# Side-chain replacements in a minibinder against a salmonid bL12 domain protein

The target was the large ribosomal subunit protein bL12 C-terminal domain-containing protein from Salmonidae.

Target sequence: MENAVEEEMAPVKKEKTHFTVKLTELKAAEKVKLIKEVKNCIQGLNLVQAKKLVESLPQEIRANVSKEEAEKLKAALETAGGTVVLE

Starting minibinder: SEEEERERIIEEILERLLELFAEAEKKGMLGYMEAKLYKIIKKWYKKRGKEPPEEFDEDQIIQLLEIILKEDPELREEIRKVLEEIEEKLKQ

The predicted pose of the binder on its target:
């Protein structure tokens, strides 16, 4: 006996396909870890630039990335002590 | 390559520098750390026939040390030794 209603194959509503990854807060005790991770997340960023970015939150880390990439960046930044918002 | 190895070494020193700045700030010892590092920056300016700025903030020190680490192998080693001294002091 199945309540088989799943076929809600309703049309997939338009989902956002690209995201901006914003870093909004940091854990002070993990600041250096977060600086390292931010440097890894932005191509061409040097260490002082990453430090200044982390010290002036909130900041955009990457824009217009795929959902998969945004989730990876979010996870890495959160593991490094950041609070991340995907927009 | 030898350049990739050097860059990795310099990056490791810079990361250590950041860690020590954070620890020194927590312990109220930024002035001690800055004074130790200022001696190296003065040597670098003297080698170039220039006067160092009178005051440095933390970011200026990091920027100058990054340049020094890339340009001067002798001072690179001195920076490494000074960071070890700072680390030992902060453990007290």

All structures and outcomes described here were computed by structure prediction, and no binding was measured.

## Glu58Phe and Glu66Asp

Applying Glu58Phe and Glu66Asp to the starting design was predicted to be harmful. In the binder's third helix, Glu58 had formed a salt bridge with target Lys51, despite lying near the like-charged target Glu55, while Glu66 only grazed target Asn46. Phenylalanine cannot supply that charge pairing, but the mutant could not be placed reliably, so the cause remained uncertain. The starting design stayed the current lead.

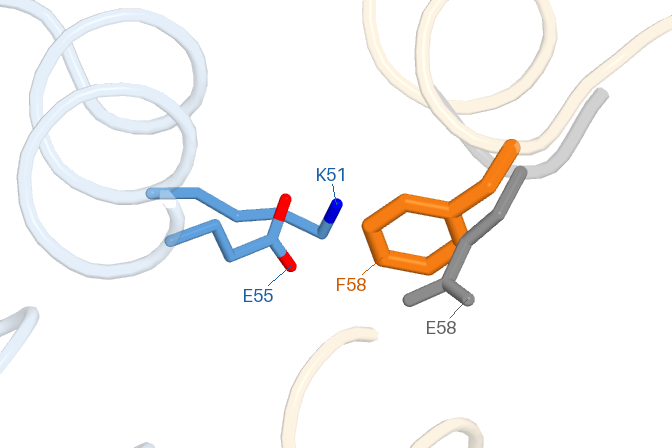
Glu58Phe is overlaid on the earlier pose near target Lys51 and Glu55, with the old side chain gray, the new one orange and target residues blue. The close-ups each come from a single predicted structure, whose polar contacts are dashed; some don't hold up in repeat predictions, and the text doesn't count them.

## Glu15Thr, Ala22Phe and Lys50Glu

The combination of Glu15Thr, Ala22Phe and Lys50Glu was predicted to be helpful and became the current lead. In the first helix, Thr15 exchanged a salt bridge to target Lys36 for a hydrogen bond while still packing against it. Phe22 brushed target Ala28, where alanine had made no stable contact. Loop position 50 stayed off the interface, although its charge reversal may have suited the lysine-rich site. No replacement could be credited alone.

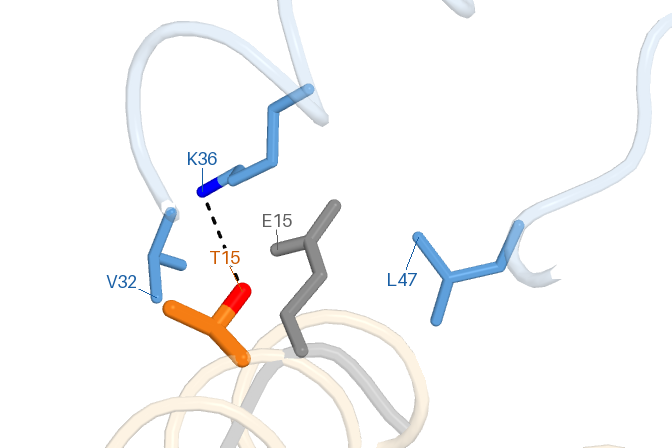
Glu15Thr is shown with target Val32, Lys36 and Leu47.

## Glu58Asp, Ile62Phe and Gln63Glu

A harmful effect was predicted for Glu58Asp, Ile62Phe and Gln63Glu, which were discarded. The shorter Asp58 lost the salt bridge to target Lys51 and sat near target Glu55. Phe62 packed on target Val48 and Lys51 as isoleucine had, and Glu63 traded contact with Val48 for a salt bridge to target Lys52. Binder Leu14 and Asp59 also left target Leu47 and Val48, respectively, suggesting that new charge pairing did not offset lost packing.

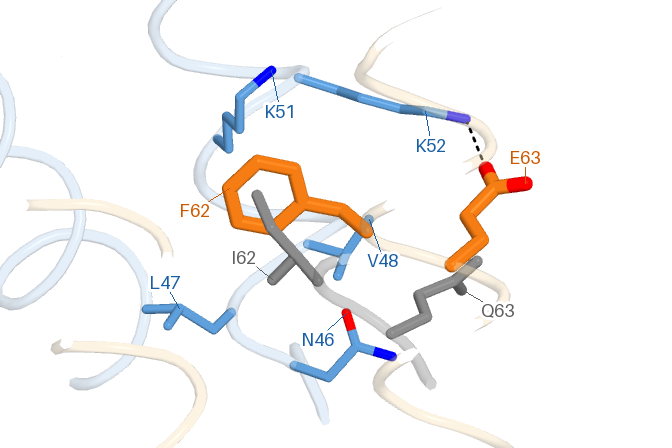
Ile62Phe and Gln63Glu are shown with target Val48, Lys51, Lys52 and neighbours.

## Glu11Asp, Asp59Asn and Glu66Lys

Together, Glu11Asp, Asp59Asn and Glu66Lys were predicted to be very harmful and were not kept. Asp59 had formed a salt bridge with target Lys51 and rested against target Val48 and Lys52, whereas Glu11 and Glu66 made only marginal contacts. No dependable pose emerged. Neutralizing one acid and reversing another plausibly made the binder less suited to a positively charged surface.

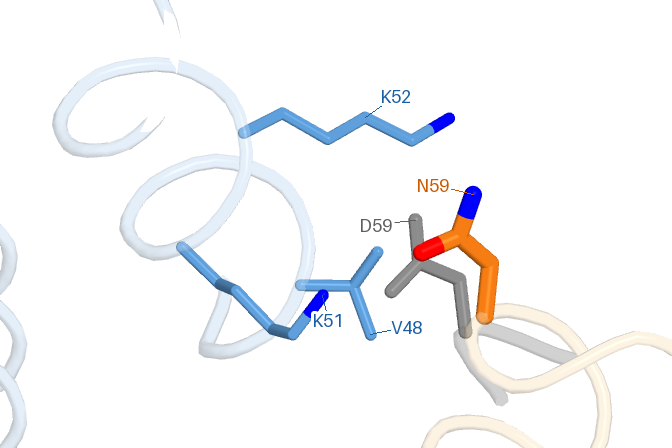
Asp59Asn is overlaid on the earlier pose beside target Val48, Lys51 and Lys52.

## Glu11Asp, Phe21His and Glu51Pro

Glu11Asp, this time with Phe21His and Glu51Pro, was predicted to be helpful, and the mutant became the current lead. Asp11 formed a salt bridge with target Lys36, which glutamate had scarcely reached. His21 packed against target Lys51, unlike the phenylalanine before it, and binder Phe22 joined it there. The binder's loop residue Pro51 made no stable contact. The first helix thus appeared better engaged, although binder Gln63 left target Val48.

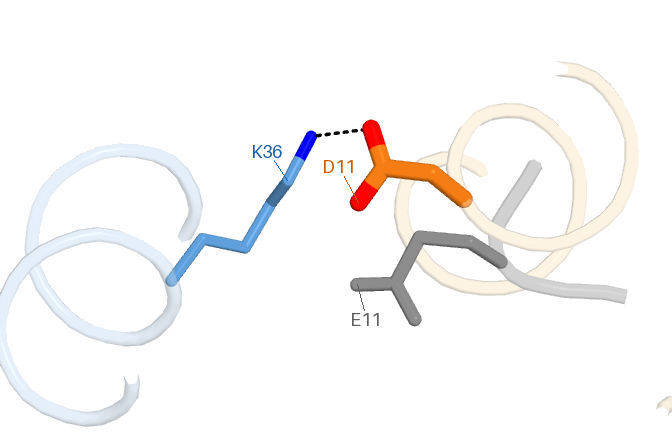
Glu11Asp is shown with target Lys36.

## Leu18Val, Ile62Val and Glu66Gln

The mutant carrying Leu18Val, Ile62Val and Glu66Gln was rejected, its replacements predicted to be strongly harmful. Leu18 had covered target Val32, Ile35 and Leu47, and Ile62 had packed on target Val48 and Lys51. Glu66 had lightly touched target Lys39 and Leu47. The model found no convincing arrangement, perhaps because the smaller valines underfilled the hydrophobic centre of the interface.

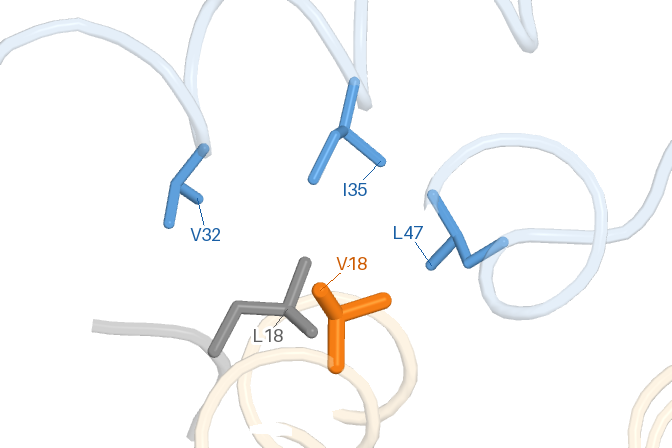
Leu18Val is shown with target Val32, Ile35 and Leu47.

## Leu14Met, Leu18Ala and Phe22Met

Leu14Met, Leu18Ala and Phe22Met were predicted to be severely harmful as a set and were dropped. They altered a nonpolar stripe along the first helix, in which Leu14 met target Leu47, Leu18 lay centrally, and Phe22 now packed on target Lys31, Val32, Ile35 and Lys51. The pose became uncertain. Alanine removes most of leucine's bulk and methionine lacks a broad ring, so poorer packing was a reasonable inference.

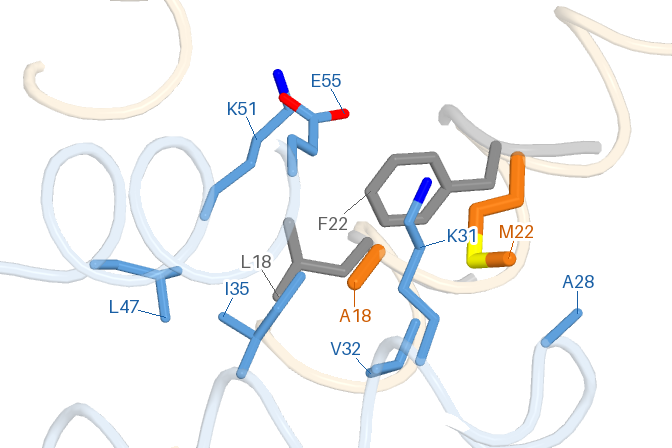
Phe22Met and Leu18Ala are overlaid on the earlier pose near target Lys31, Val32, Ile35, Leu47 and Lys51.

## Thr15Gln, Phe22Asp and Asp59Gln

The prediction for Thr15Gln, Phe22Asp and Asp59Gln was markedly harmful, leaving the current lead unchanged. The binder shifted, and Gln15 touched target Val32 instead of hydrogen bonding to target Lys36. Asp22 replaced the ring's broad packing with a salt bridge to target Lys51, unfavorably close to target Glu55. Gln59 gave up salt bridges to target Lys51 and Lys52 and hydrogen bonded to target Asn46. The new polar contacts apparently did not compensate.

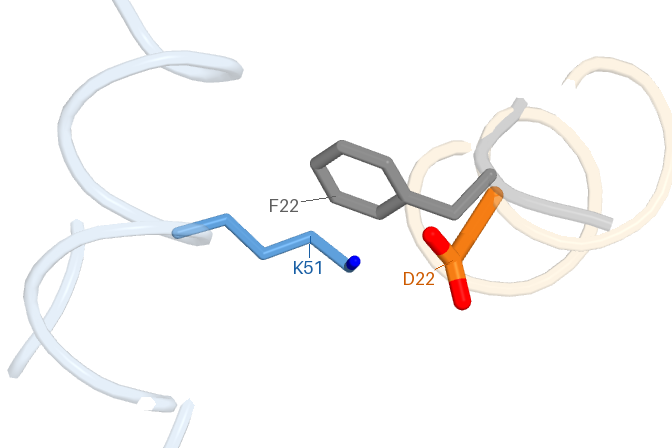
Phe22Asp is shown beside target Lys51, with the old binder overlaid on the new pose.

## Leu14Glu and Ile41Val

Leu14Glu with Ile41Val was predicted to be very helpful and became the current lead. Glu14 retained leucine's packing on target Leu47 and added a salt bridge to target Lys36, consistent with glutamate offering both a short hydrocarbon stem and a charged tip. Elsewhere, binder Asp11 gained a backbone hydrogen bond with Lys36, Ile62 reached Leu47, and Glu66 paired with target Lys39, while Thr15 packed less on Lys36. Position 41, in the second helix, stayed off the interface, but an indirect contribution could not be excluded.

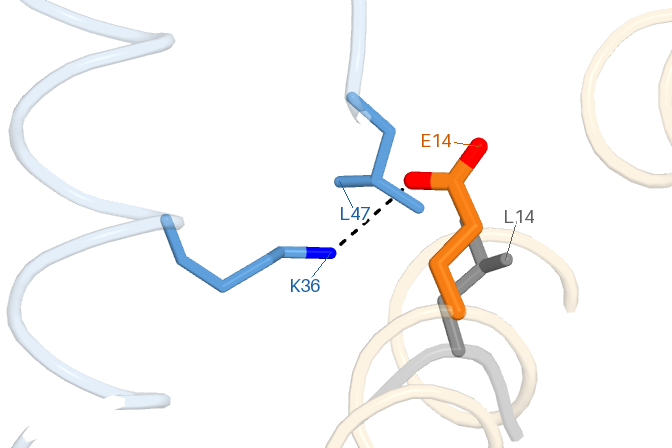
Leu14Glu is shown with target Lys36 and Leu47.

## Ile9Glu, Tyr45Leu and Gln63Tyr

Ile9Glu, Tyr45Leu and Gln63Tyr were predicted to be harmless, but offered no clear gain and were not adopted. Binder positions 9 and 45 had no stable target contact before or after. Tyr63, like glutamine, only skimmed target Asn46 and Val48, which probably explained the tolerance.

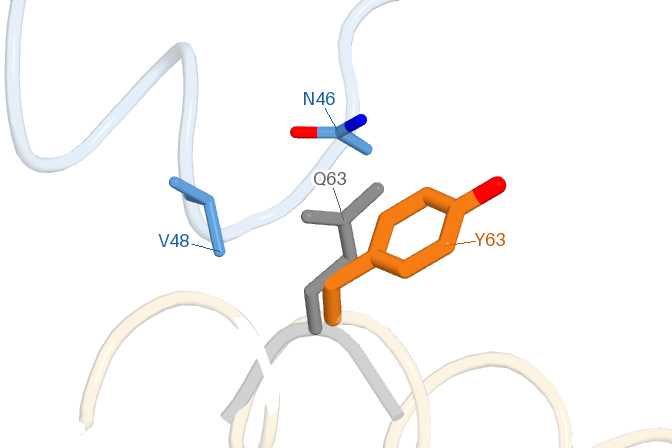
Gln63Tyr is shown with target Asn46 and Val48.

## Phe22Ser and Asp59Trp

The pair Phe22Ser and Asp59Trp was predicted to be harmful and was set aside. The small, polar Ser22 no longer packed on target Val32 and Ile35. Trp59 lost the salt bridge to target Lys51 and contact with target Val48, meeting target Asn46 and Gln49 instead. Binder Glu14 also lost its bridge to target Lys36, suggesting that the disturbance spread along the interface.

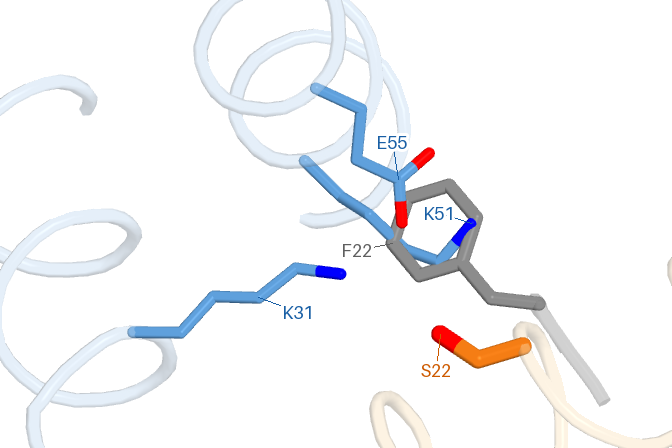
Phe22Ser is shown near target Lys31, Lys51 and Glu55, with the old binder overlaid on the new pose.

## Glu14Tyr, Asp59Ala and Glu66Asp

Combining Glu14Tyr, Asp59Ala and Glu66Asp was predicted to be highly harmful, and the current lead stood. The original acids had paired with target Lys36, Lys51 and Lys39, respectively, and Glu66 had also hydrogen bonded to the backbone of target Leu47. No credible pose was obtained. Tyrosine and alanine lack the charge, and aspartate may have been too short at position 66.

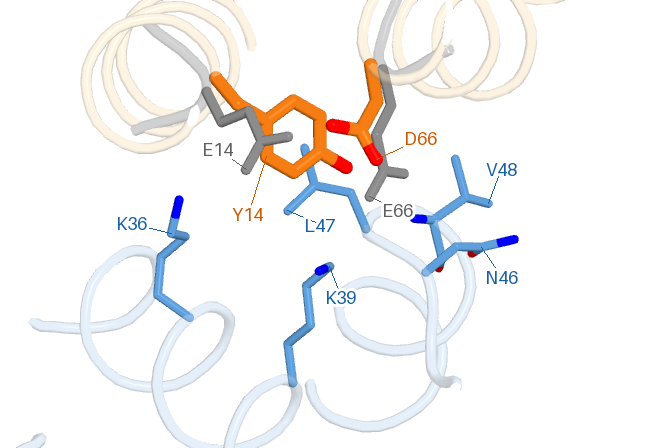
Glu66Asp and Glu14Tyr are overlaid on the earlier pose near target Lys36, Lys39, Asn46 and Leu47.

## Glu14Asp and Phe22His

Glu14Asp and Phe22His were predicted to be very harmful and were not retained. Asp14 still touched target Leu47 but lost the bridge to target Lys36, suggesting that reach mattered as well as charge. The smaller, more polar His22 only grazed target Lys31 and Lys51, leaving target Val32 and Ile35. Binder Glu25 took over from Asp59 in pairing with Lys51.

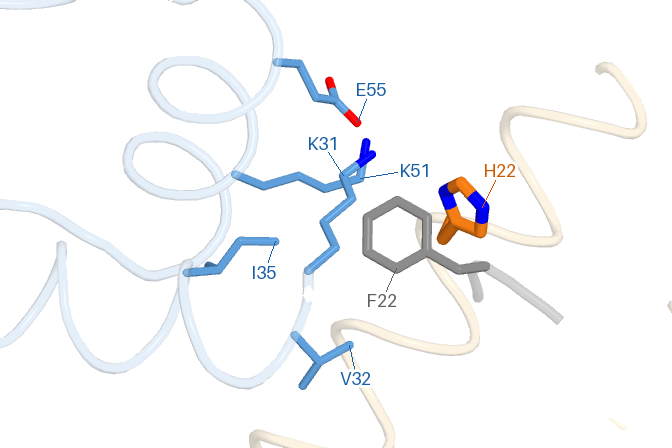
Phe22His is shown with target Lys31, Val32, Ile35, Lys51 and Glu55.

## Glu14Ala, Phe22Tyr and Glu66Gln

A strongly harmful outcome was predicted for Glu14Ala, Phe22Tyr and Glu66Gln, so none was carried forward. Tyr22 preserved the ring's packing and added a hydrogen bond to target Glu55. However, Ala14 lost the bridge to target Lys36 and hardly reached target Leu47, while Gln66 kept only packing on Leu47, losing the bridge to target Lys39. The missing acids seemed the likelier cause, although tyrosine was not tested alone.

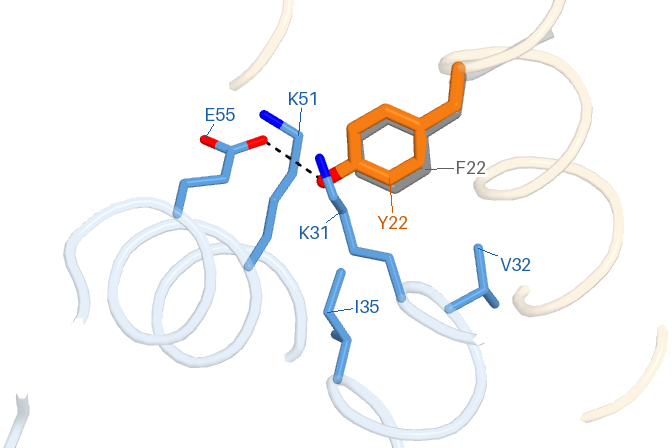
Phe22Tyr is shown with target Lys31, Val32, Ile35, Lys51 and Glu55.

## Glu14Lys and Phe22His

Glu14Lys with Phe22His was predicted to be severely harmful and did not displace the current lead. Lys14 packed on target Leu47, but its positive charge could not pair with target Lys36. His22 kept only the packing on target Lys51. Binder Asp59 lost its salt bridge and Ile62 left Leu47, so both contacting helices appeared affected.

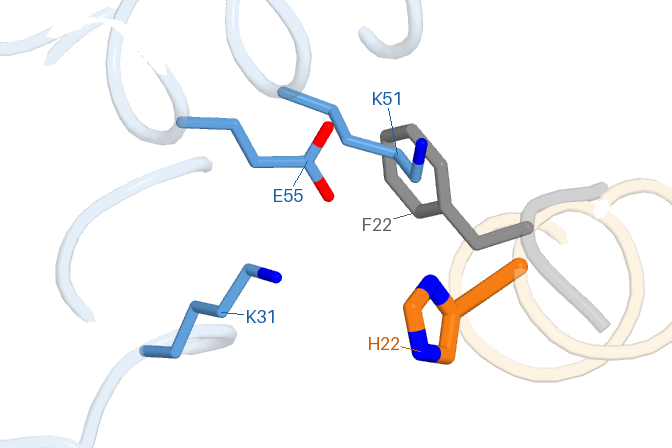
Phe22His is shown near target Lys31, Lys51 and Glu55, with the old binder overlaid on the new pose.

## Phe22Leu and Asp59Glu

Phe22Leu and Asp59Glu were predicted to be markedly harmful and were discarded. Leu22 packed only on target Lys51, leaving target Lys31, Val32 and Ile35. The longer Glu59 paired with target Lys52 rather than Lys51 and lost target Val48, and the bridge from binder Glu14 to target Lys36 disappeared. Preserving hydrophobicity and charge seemed insufficient when side-chain shape changed.

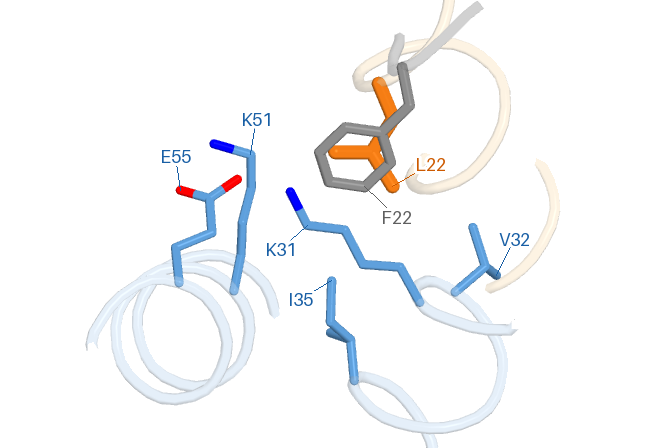
Phe22Leu is shown with target Lys31, Val32, Ile35, Lys51 and Glu55.

## Glu14Tyr and Phe22Asp

Finally, Glu14Tyr with Phe22Asp was predicted to be very harmful and was rejected. The mutant had no reliable pose. It removed the acid that paired with target Lys36 and put a charge where a ring had covered target Val32 and Ile35, and either change could have been responsible.

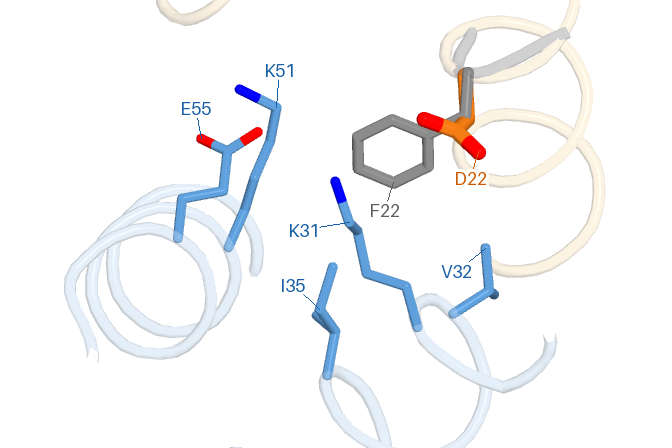
Phe22Asp is overlaid on the earlier pose near target Lys31, Val32, Ile35, Lys51 and Glu55.

## Resulting design and target preferences

The best design carried Glu11Asp, Leu14Glu, Glu15Thr, Phe21His, Ala22Phe, Ile41Val, Lys50Glu and Glu51Pro. It was predicted to be far better than the start, with a confidently modelled interface.

Its sequence was: SEEEERERIIDEIETRLLELHFEAEKKGMLGYMEAKLYKIVKKWYKKRGEPPPEEFDEDQIIQLLEIILKEDPELREEIRKVLEEIEEKLKQ

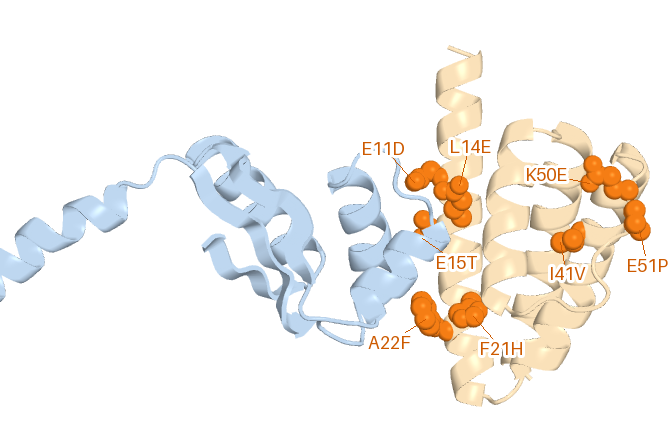
The final complex is shown with the target pale blue, the binder pale orange and side chains differing from the start as orange spheres.

The predictions favored a hydrophobic centre bordered by acids, although replacements were always tested in groups. Binder Leu18 and Phe22 covered target Val32 and Ile35, Ile62 covered target Leu47 and Val48, and His21 lay against target Lys51. Around them, binder Asp11, Glu14 and the hydrogen-bonding Thr15 engaged target Lys36, Asp59 paired with Lys51, and Glu66 paired with target Lys39.

Side-chain length appeared to matter alongside charge, with glutamate favored at binder positions 14 and 66 and aspartate at 59. The predictions argued against shrinking Leu18 or Ile62, putting small, polar or aliphatic residues in place of Phe22, and neutralizing or reversing the acids facing the target's lysines.